Substitutions in a minibinder against a gelsolin-like protein

The target is the gelsolin-like domain-containing protein from Candidatus Lokiarchaeota archaeon.

Target sequence: MSKEPNQFDNNKLHKNQQEEPMNEQNFNFLIFKLNVQSEEFEELKINQDEKVEHLLDSDEILLFVDNLNHRVWIWEGKNTSPKMKFISAELASIVRDQYAIDYNITTIDGGDEPIEFKILLGLELEV

Starting binder sequence: MESIIMKILKKIVRIIMKAIYEAYKKYGNKEFYRKSMREVMKAVEDDEDLAQEFLKTYREYKKQL

Predicted starting complex, target first:
């Protein structure tokens, strides 16, 4: 499934401007995806209609800036290589220093997500 | 059971990384440390076992810093 380039991201910004959410979702975190070829974390702009759990691809590494818990999460998909994991660890400090100075960085293995991360994404509402 | 050659290569990787880490502890040059570790990863990235050894060792040193 190909990602729409920049047009899709505008919906997230528009929603945040329109709703001024009080307590959770799109305002409380940023998401970045590792681009191994360019060696950068590229920010993902999420449309309100998109479910974030669909971004949890076993072939990808994602970085979440979690302003609710004051934490940076590095989510490592099950099929990612040691090279990807090293690059993500190296880059995570740079992204943290730019967006979330002094936040702790926590690395998560895909499939072993801590409760605080699941709550952030709305995955733990059913237990 | 891991081959003898792989055990030797893993030890070489760890020795190089220890030298880089000790140099960083002594001289404090963050950019040299970052670039040196990146060179080691480039050297081992095509071998899954060596790359895993590098990553494990890198994470150990990162905790100590």
């Amino acid at each position: 499934m190909s990602k729409e380039p920049n047009q899709f991201d505008n919906n997230k910004l528009h929603k945040n401007q329109q709703e001024e959410p009080m307590n959770e979702q799109n305002f409380n975190f940023l998401i970045f995806k590792l681009n191994v070829q360019s060696e950068e974390f590229e920010e993902l702009k999420i449309n309100q209609d998109e479910k974030v759990e669909h971004l949890l691809d076993s072939d990808e590494i994602l970085l979440f800036v979690d302003n609710l818990n004051h934490r940076v999460w590095i989510w490592e998909g099950k099929n990612t290589s040691p090279k990807m994991k090293f690059i993500s660890a190296e880059l995570a400090s740079i992204v943290r220093d730019q967006y979330a100075i002094d936040y702790n960085i926590t690395t998560i293995d895909g499939g072993d997500e801590p409760i605080e991360f699941k709550i952030l994404l709305g995955l733990e509402l059913e237990v | 059971m891991e081959s003898i050659i792989m055990k030797i290569l893993k030890k070489i990787v760890r020795i190089i990384m220890k030298a880089i880490y000790e140099a960083y502890k002594k001289y404090g040059n963050k950019e040299f440390y970052r670039k040196s570790m990146r060179e080691v990863m480039k050297a081992v990235e095509d071998d899954e076992d060596l790359a895993q050894e590098f990553l494990k060792t890198y994470r150990e040193y990162k905790k100590q810093l």

All structures and binding changes described here are computed predictions, not measurements.

Q: The starting binder is the first reference, the design to beat. Its Glu45 forms a salt bridge with target Lys83, and its Gln52 rests against target Pro82. What do the substitutions E45Q and Q52M do?

A: The variant is a poorer predicted binder. Both positions keep their partners, but the salt bridge becomes a hydrogen bond, and binder Arg38 leaves target Phe86. Losing the charge pair may contribute.

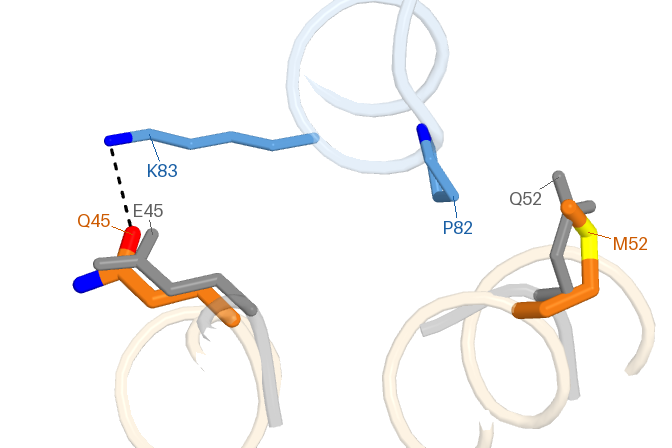
E45Q and Q52M beside target Pro82 and Lys83, with old side chains gray, new ones orange and target residues blue. In every panel, a dashed line is a polar contact in that particular model; the description keeps to bonds found in a majority of the models.

Q: Binder Tyr27 and Lys30 make no lasting contact with the target. How do Y27T and K30E fare?

A: They are predicted to be advantageous, and both enter the reference. Neither new residue engages the target, so the contacts do not explain the gain.

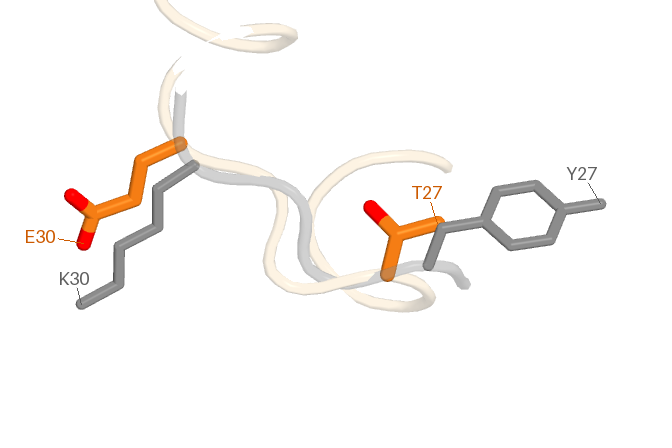
Y27T and K30E, with no target residue close enough to show.

Q: Binder Ala51 sits against target Pro82, while binder Asn29 and Asp49 lack steady target partners. What follows from N29D, D49P and A51G?

A: The combination is predicted to be damaging. Binder Gly51 only grazes the proline. Removing the methyl group may loosen both the packing and the third helix, though the other substitutions could contribute.

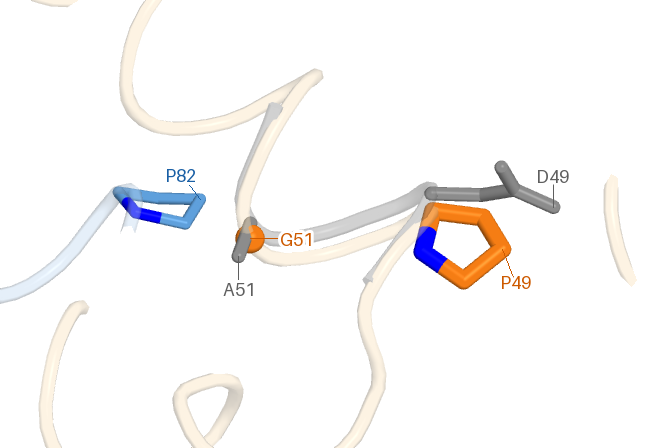
A51G and D49P, with target Pro82.

Q: Binder Arg34 brushes target Glu90, and binder Phe54 packs against target Phe86. What is the effect of R34K with F54L?

A: The result is a poorer predicted binder. The new residues keep those contacts, but binder Arg38 loses its packing with target Phe86. Leucine may fill the space around that ring less well than phenylalanine.

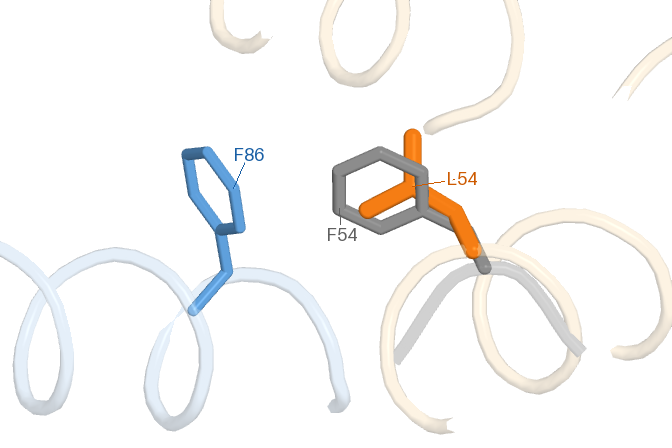
F54L beside target Phe86.

Q: Binder Met41 lies against target Lys83 and Phe86, and binder Arg59 forms a salt bridge with target Glu76. What happens with M41L and R59D?

A: This is a much poorer predicted binder, with no reliable placement on the target. Aspartate may repel the glutamate, and branched leucine may fit less well than flexible methionine.

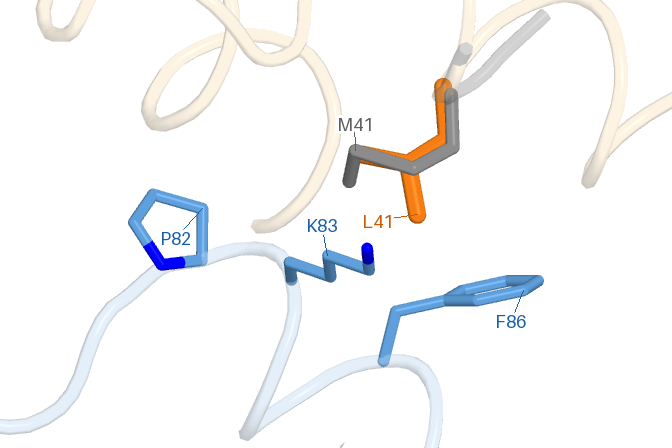
M41L with target Pro82, Lys83 and Phe86.

Q: Binder Gln52, Tyr58 and Lys62 touch target Pro82, Phe86 and Ala89, respectively. How does a variant with Q52F, Y58V and K62L compare?

A: It is a far poorer predicted binder. Binder Val58 and Leu62 keep their partners, the latter adding target Ile105, but binder Phe52 leaves the proline. Binder Met41 also loses its packing, and Glu45 its salt bridge, with target Lys83. The losses at this end apparently outweigh the new packing.

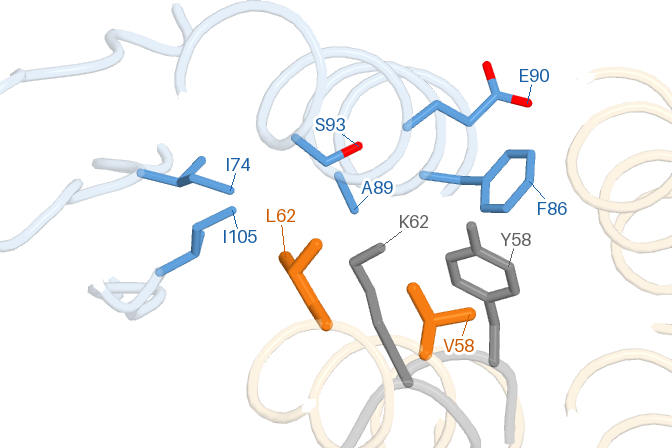
K62L and Y58V among target Phe86, Ala89, Glu90 and Ile105.

Q: Binder Arg59 pairs with target Glu76. What does R59E do alone?

A: It is predicted to be damaging. The salt bridge disappears, and binder Glu59 merely skims target Ala89. A positive charge probably suits this acidic neighbor better.

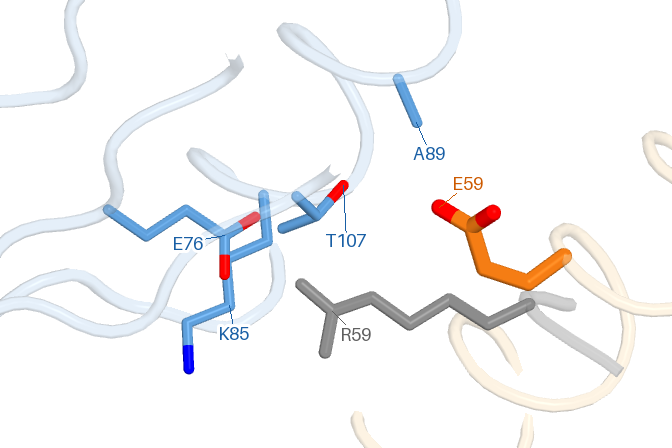
R59E with target Glu76, Lys85, Ala89 and Thr107.

Q: Binder Tyr21, Asp49 and Glu60 have no persistent target contacts. What comes of Y21F, D49P and E60K?

A: The variant is a better predicted binder and becomes the reference. The new residues also lack steady target contacts, leaving the cause, and each substitution's share, unclear.

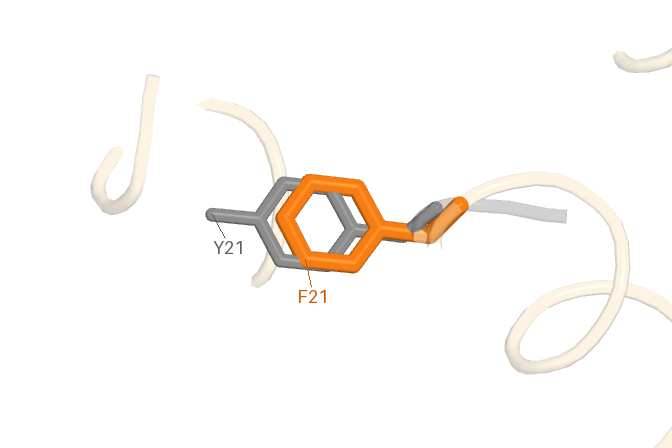
Y21F, with no target residue within drawing range.

Q: Binder Phe54 meets target Phe86, and binder Leu55 lies across target Pro82 and Lys85. How do F54W and L55H fare?

A: They are predicted to be severely damaging, and the bound arrangement becomes uncertain. Tryptophan may be too bulky here, or histidine too polar.

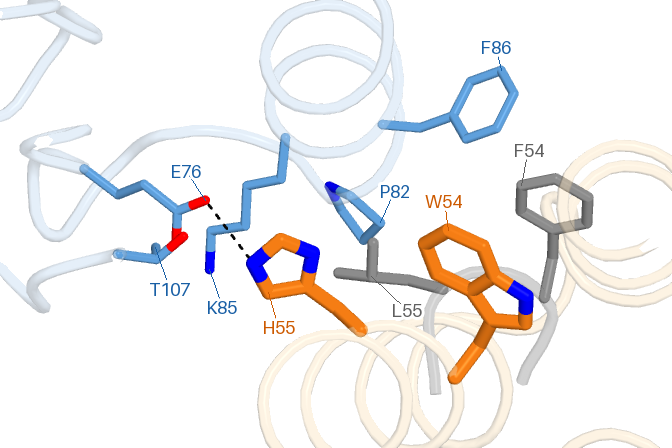
L55H and F54W near target Pro82, Lys85 and Phe86.

Q: Binder Glu45 pairs with target Lys83, and binder Ala51 touches target Pro82. What about E45I with A51T?

A: The variant is a much poorer predicted binder that cannot be positioned with confidence. Isoleucine cannot form the salt bridge, and threonine may crowd the proline; either could be responsible.

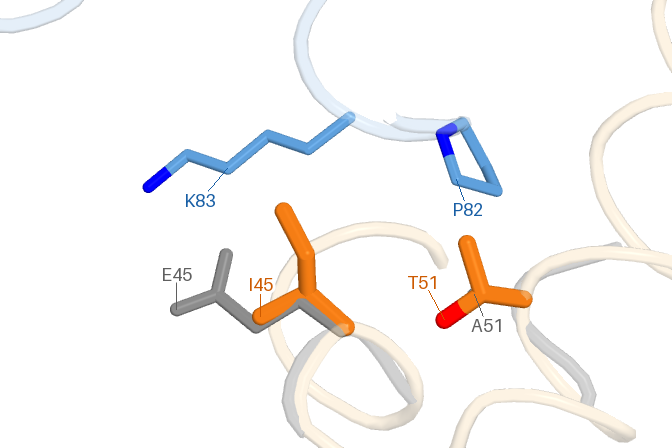
E45I and A51T overlaid on the reference pose, with target Pro82 and Lys83.

Q: Binder Arg38 forms a salt bridge with target Glu39 and leans on target Phe86, while binder Gln52 contacts target Pro82. What do R38N and Q52V do?

A: Together they are predicted to be strongly damaging. The salt bridge is gone, and both packing contacts become marginal. The shorter side chains probably lack the necessary reach.

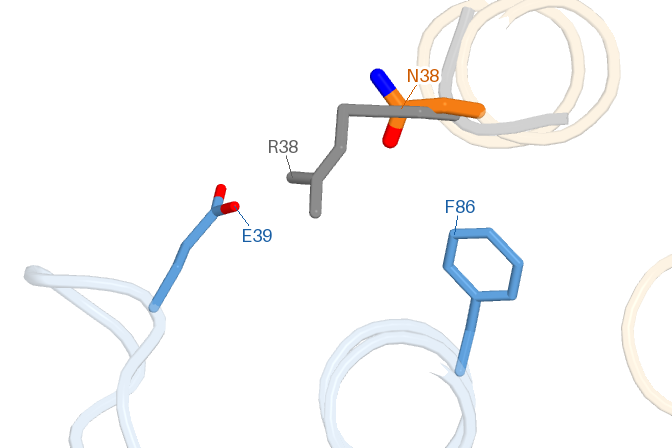
R38N with target Glu39 and Phe86.

Q: Binder Met37 and Phe54 both contact target Phe86, and binder Ala51 contacts target Pro82. What results from M37I, A51K and F54Y?

A: The variant is a far poorer predicted binder, with no dependable bound structure. A branched side chain, a long charged one and an added hydroxyl could each disturb close nonpolar packing.

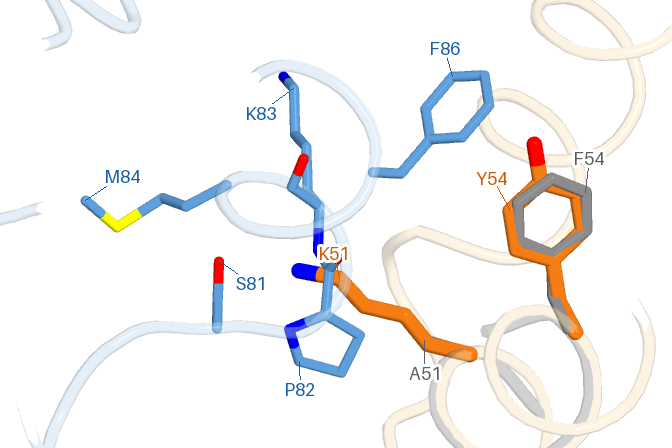
A51K and F54Y overlaid on the reference pose, near target Pro82, Lys83 and Phe86.

Q: Binder Met17, in the first helix, has no regular target partner. What is the effect of M17V?

A: It is predicted to be advantageous and joins the reference. The valine makes no steady target contact, but binder Tyr33 now packs against and hydrogen-bonds to target Glu90, and binder Tyr58 reaches target Ala89. The smaller residue may let the helices settle differently.

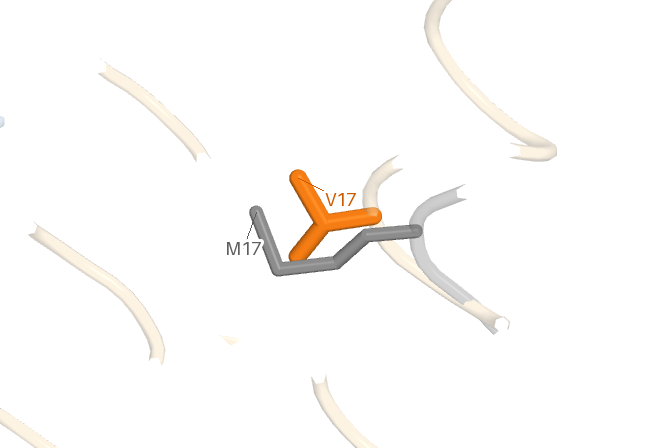
M17V, with no target residue near enough to appear.

Q: Binder Arg34 and Glu48 lightly touch target Glu90 and Pro82, respectively. Binder Tyr58 spans target Phe86, Ala89 and Glu90, hydrogen-bonding to the last. How do R34H, E48Y and Y58D fare?

A: They make a poorer predicted binder. Binder His34 hydrogen-bonds to target Glu90 and binder Tyr48 packs against the proline, but binder Asp58 keeps only target Phe86, and binder Tyr33 loses target Glu90. Giving up the broad ring at position 58 may outweigh the gains.

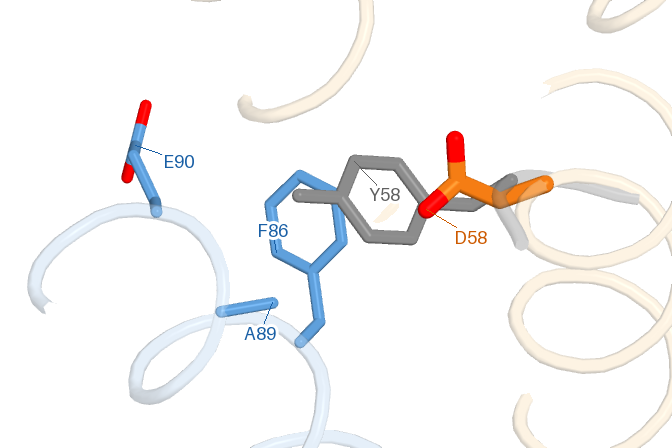
Y58D with target Phe86, Ala89 and Glu90.

Q: Binder Ile5 and Lys26 do not consistently touch the target. What happens with I5L and K26A?

A: They are predicted to be tolerated, with about the same result as the reference, and are not kept. Neither new residue engages the target, which may be why little changes.

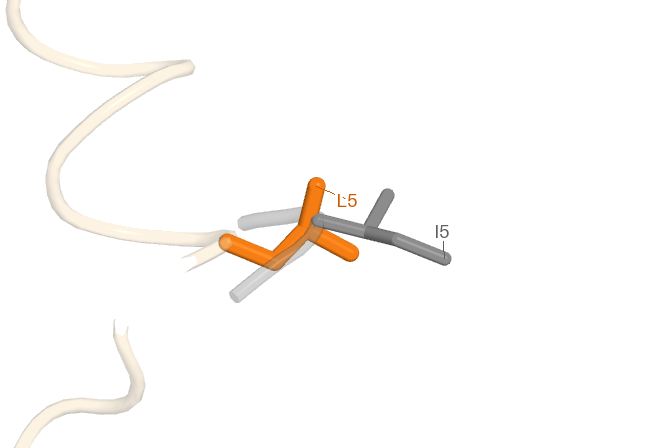
I5L, with no target residue close enough to draw.

Q: Binder Arg38 pairs with target Glu39 and rests on target Phe86. What does R38Y do?

A: The variant is a comparable predicted binder, and the reference stays. Tyrosine loses the salt bridge but packs against target Phe86 and Glu90. Binder Arg34 gains a salt bridge to that glutamate, and binder Met41 and Leu55 add packing, which plausibly compensates.

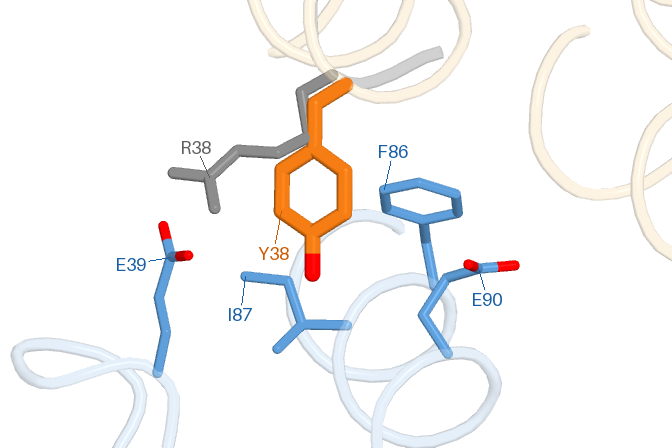
R38Y among target Glu39, Phe86, Ile87 and Glu90.

Q: Binder Leu55 packs against target Pro82 and Lys85. How does L55N compare?

A: It is predicted to be highly damaging. Asparagine hydrogen-bonds to the backbone of target Pro82 and touches target Phe86, but the leucine's contacts vanish, and binder Tyr33 and Gln52 lose their partners. New polar contacts, here and elsewhere, seem a poor replacement for hydrophobic packing.

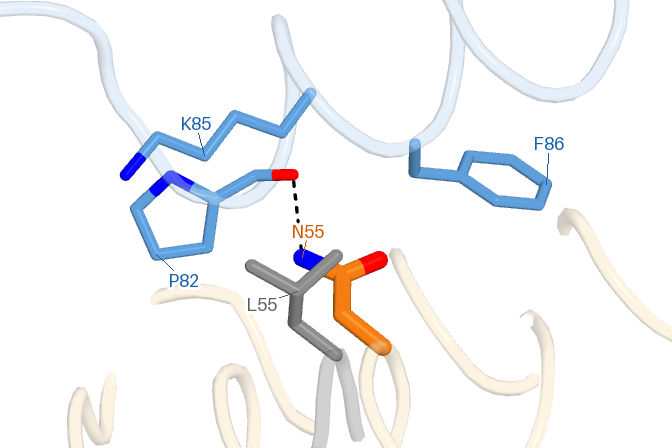
L55N with target Pro82, Lys85 and Phe86.

Q: Binder Ala51 touches target Pro82, and binder Tyr58 covers target Phe86, Ala89 and Glu90. What follows from A51Q and Y58Q?

A: This is a much poorer predicted binder. Binder Gln51 still meets the proline, and binder Gln58 hydrogen-bonds to target Glu90 and the Phe86 backbone. However, binder Glu45 loses its salt bridge and binder Gln52 its packing. Extra bulk at position 51 or the missing ring at 58 may be responsible.

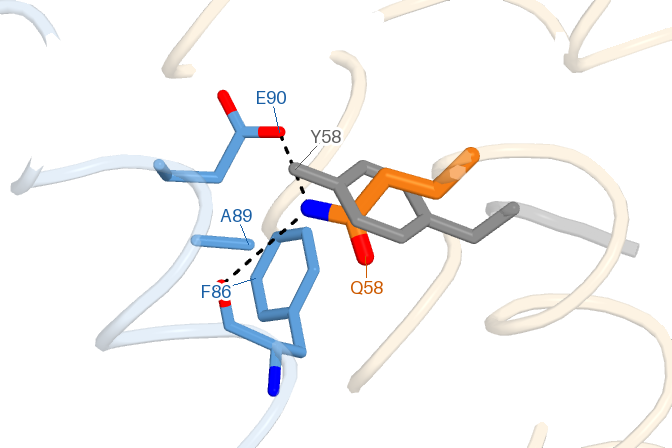
Y58Q with target Phe86, Ala89 and Glu90.

The best design overall carries M17V, Y21F, Y27T, K30E, D49P and E60K, and is a far better predicted binder than the start, with a confidently modelled interface.

Final sequence: MESIIMKILKKIVRIIVKAIFEAYKKTGNEEFYRKSMREVMKAVEDDEPLAQEFLKTYRKYKKQL

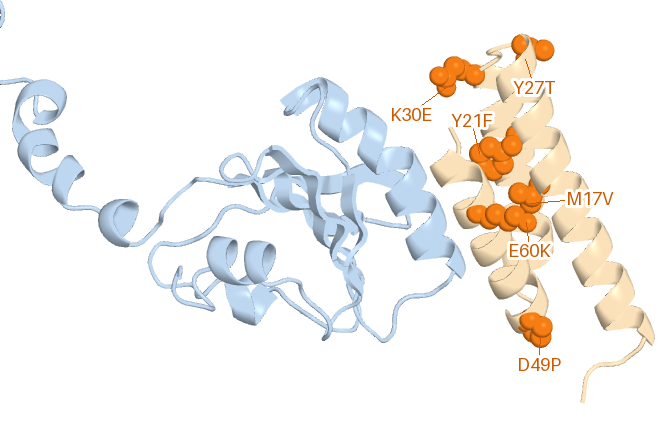
The final complex, with the target pale blue, the binder pale orange and side chains that differ from the start as orange spheres.

The predictions favor a hydrophobic face on the binder's second and third helices: Met37, Met41, Phe54 and Tyr58 around target Phe86, with small Ala51 and nonpolar Leu55 against target Pro82. Around this face, binder Glu45 and Arg59 complement the charges of target Lys83 and Glu76, while binder Tyr33, Tyr58 and Lys62 engage target Glu90. Binder position 38 appears to need a large side chain, either arginine or tyrosine. The evidence is clearest for binder Leu55 and Arg59, which are tested singly; most other preferences rest on combined substitutions or modelled contacts.

The predictions disfavor trading hydrophobic packing for hydrogen bonds, placing an acid at binder position 59, or resizing positions 51, 54 and 58. They favor preserving the contact face and varying the residues outside it, where all the retained substitutions lie.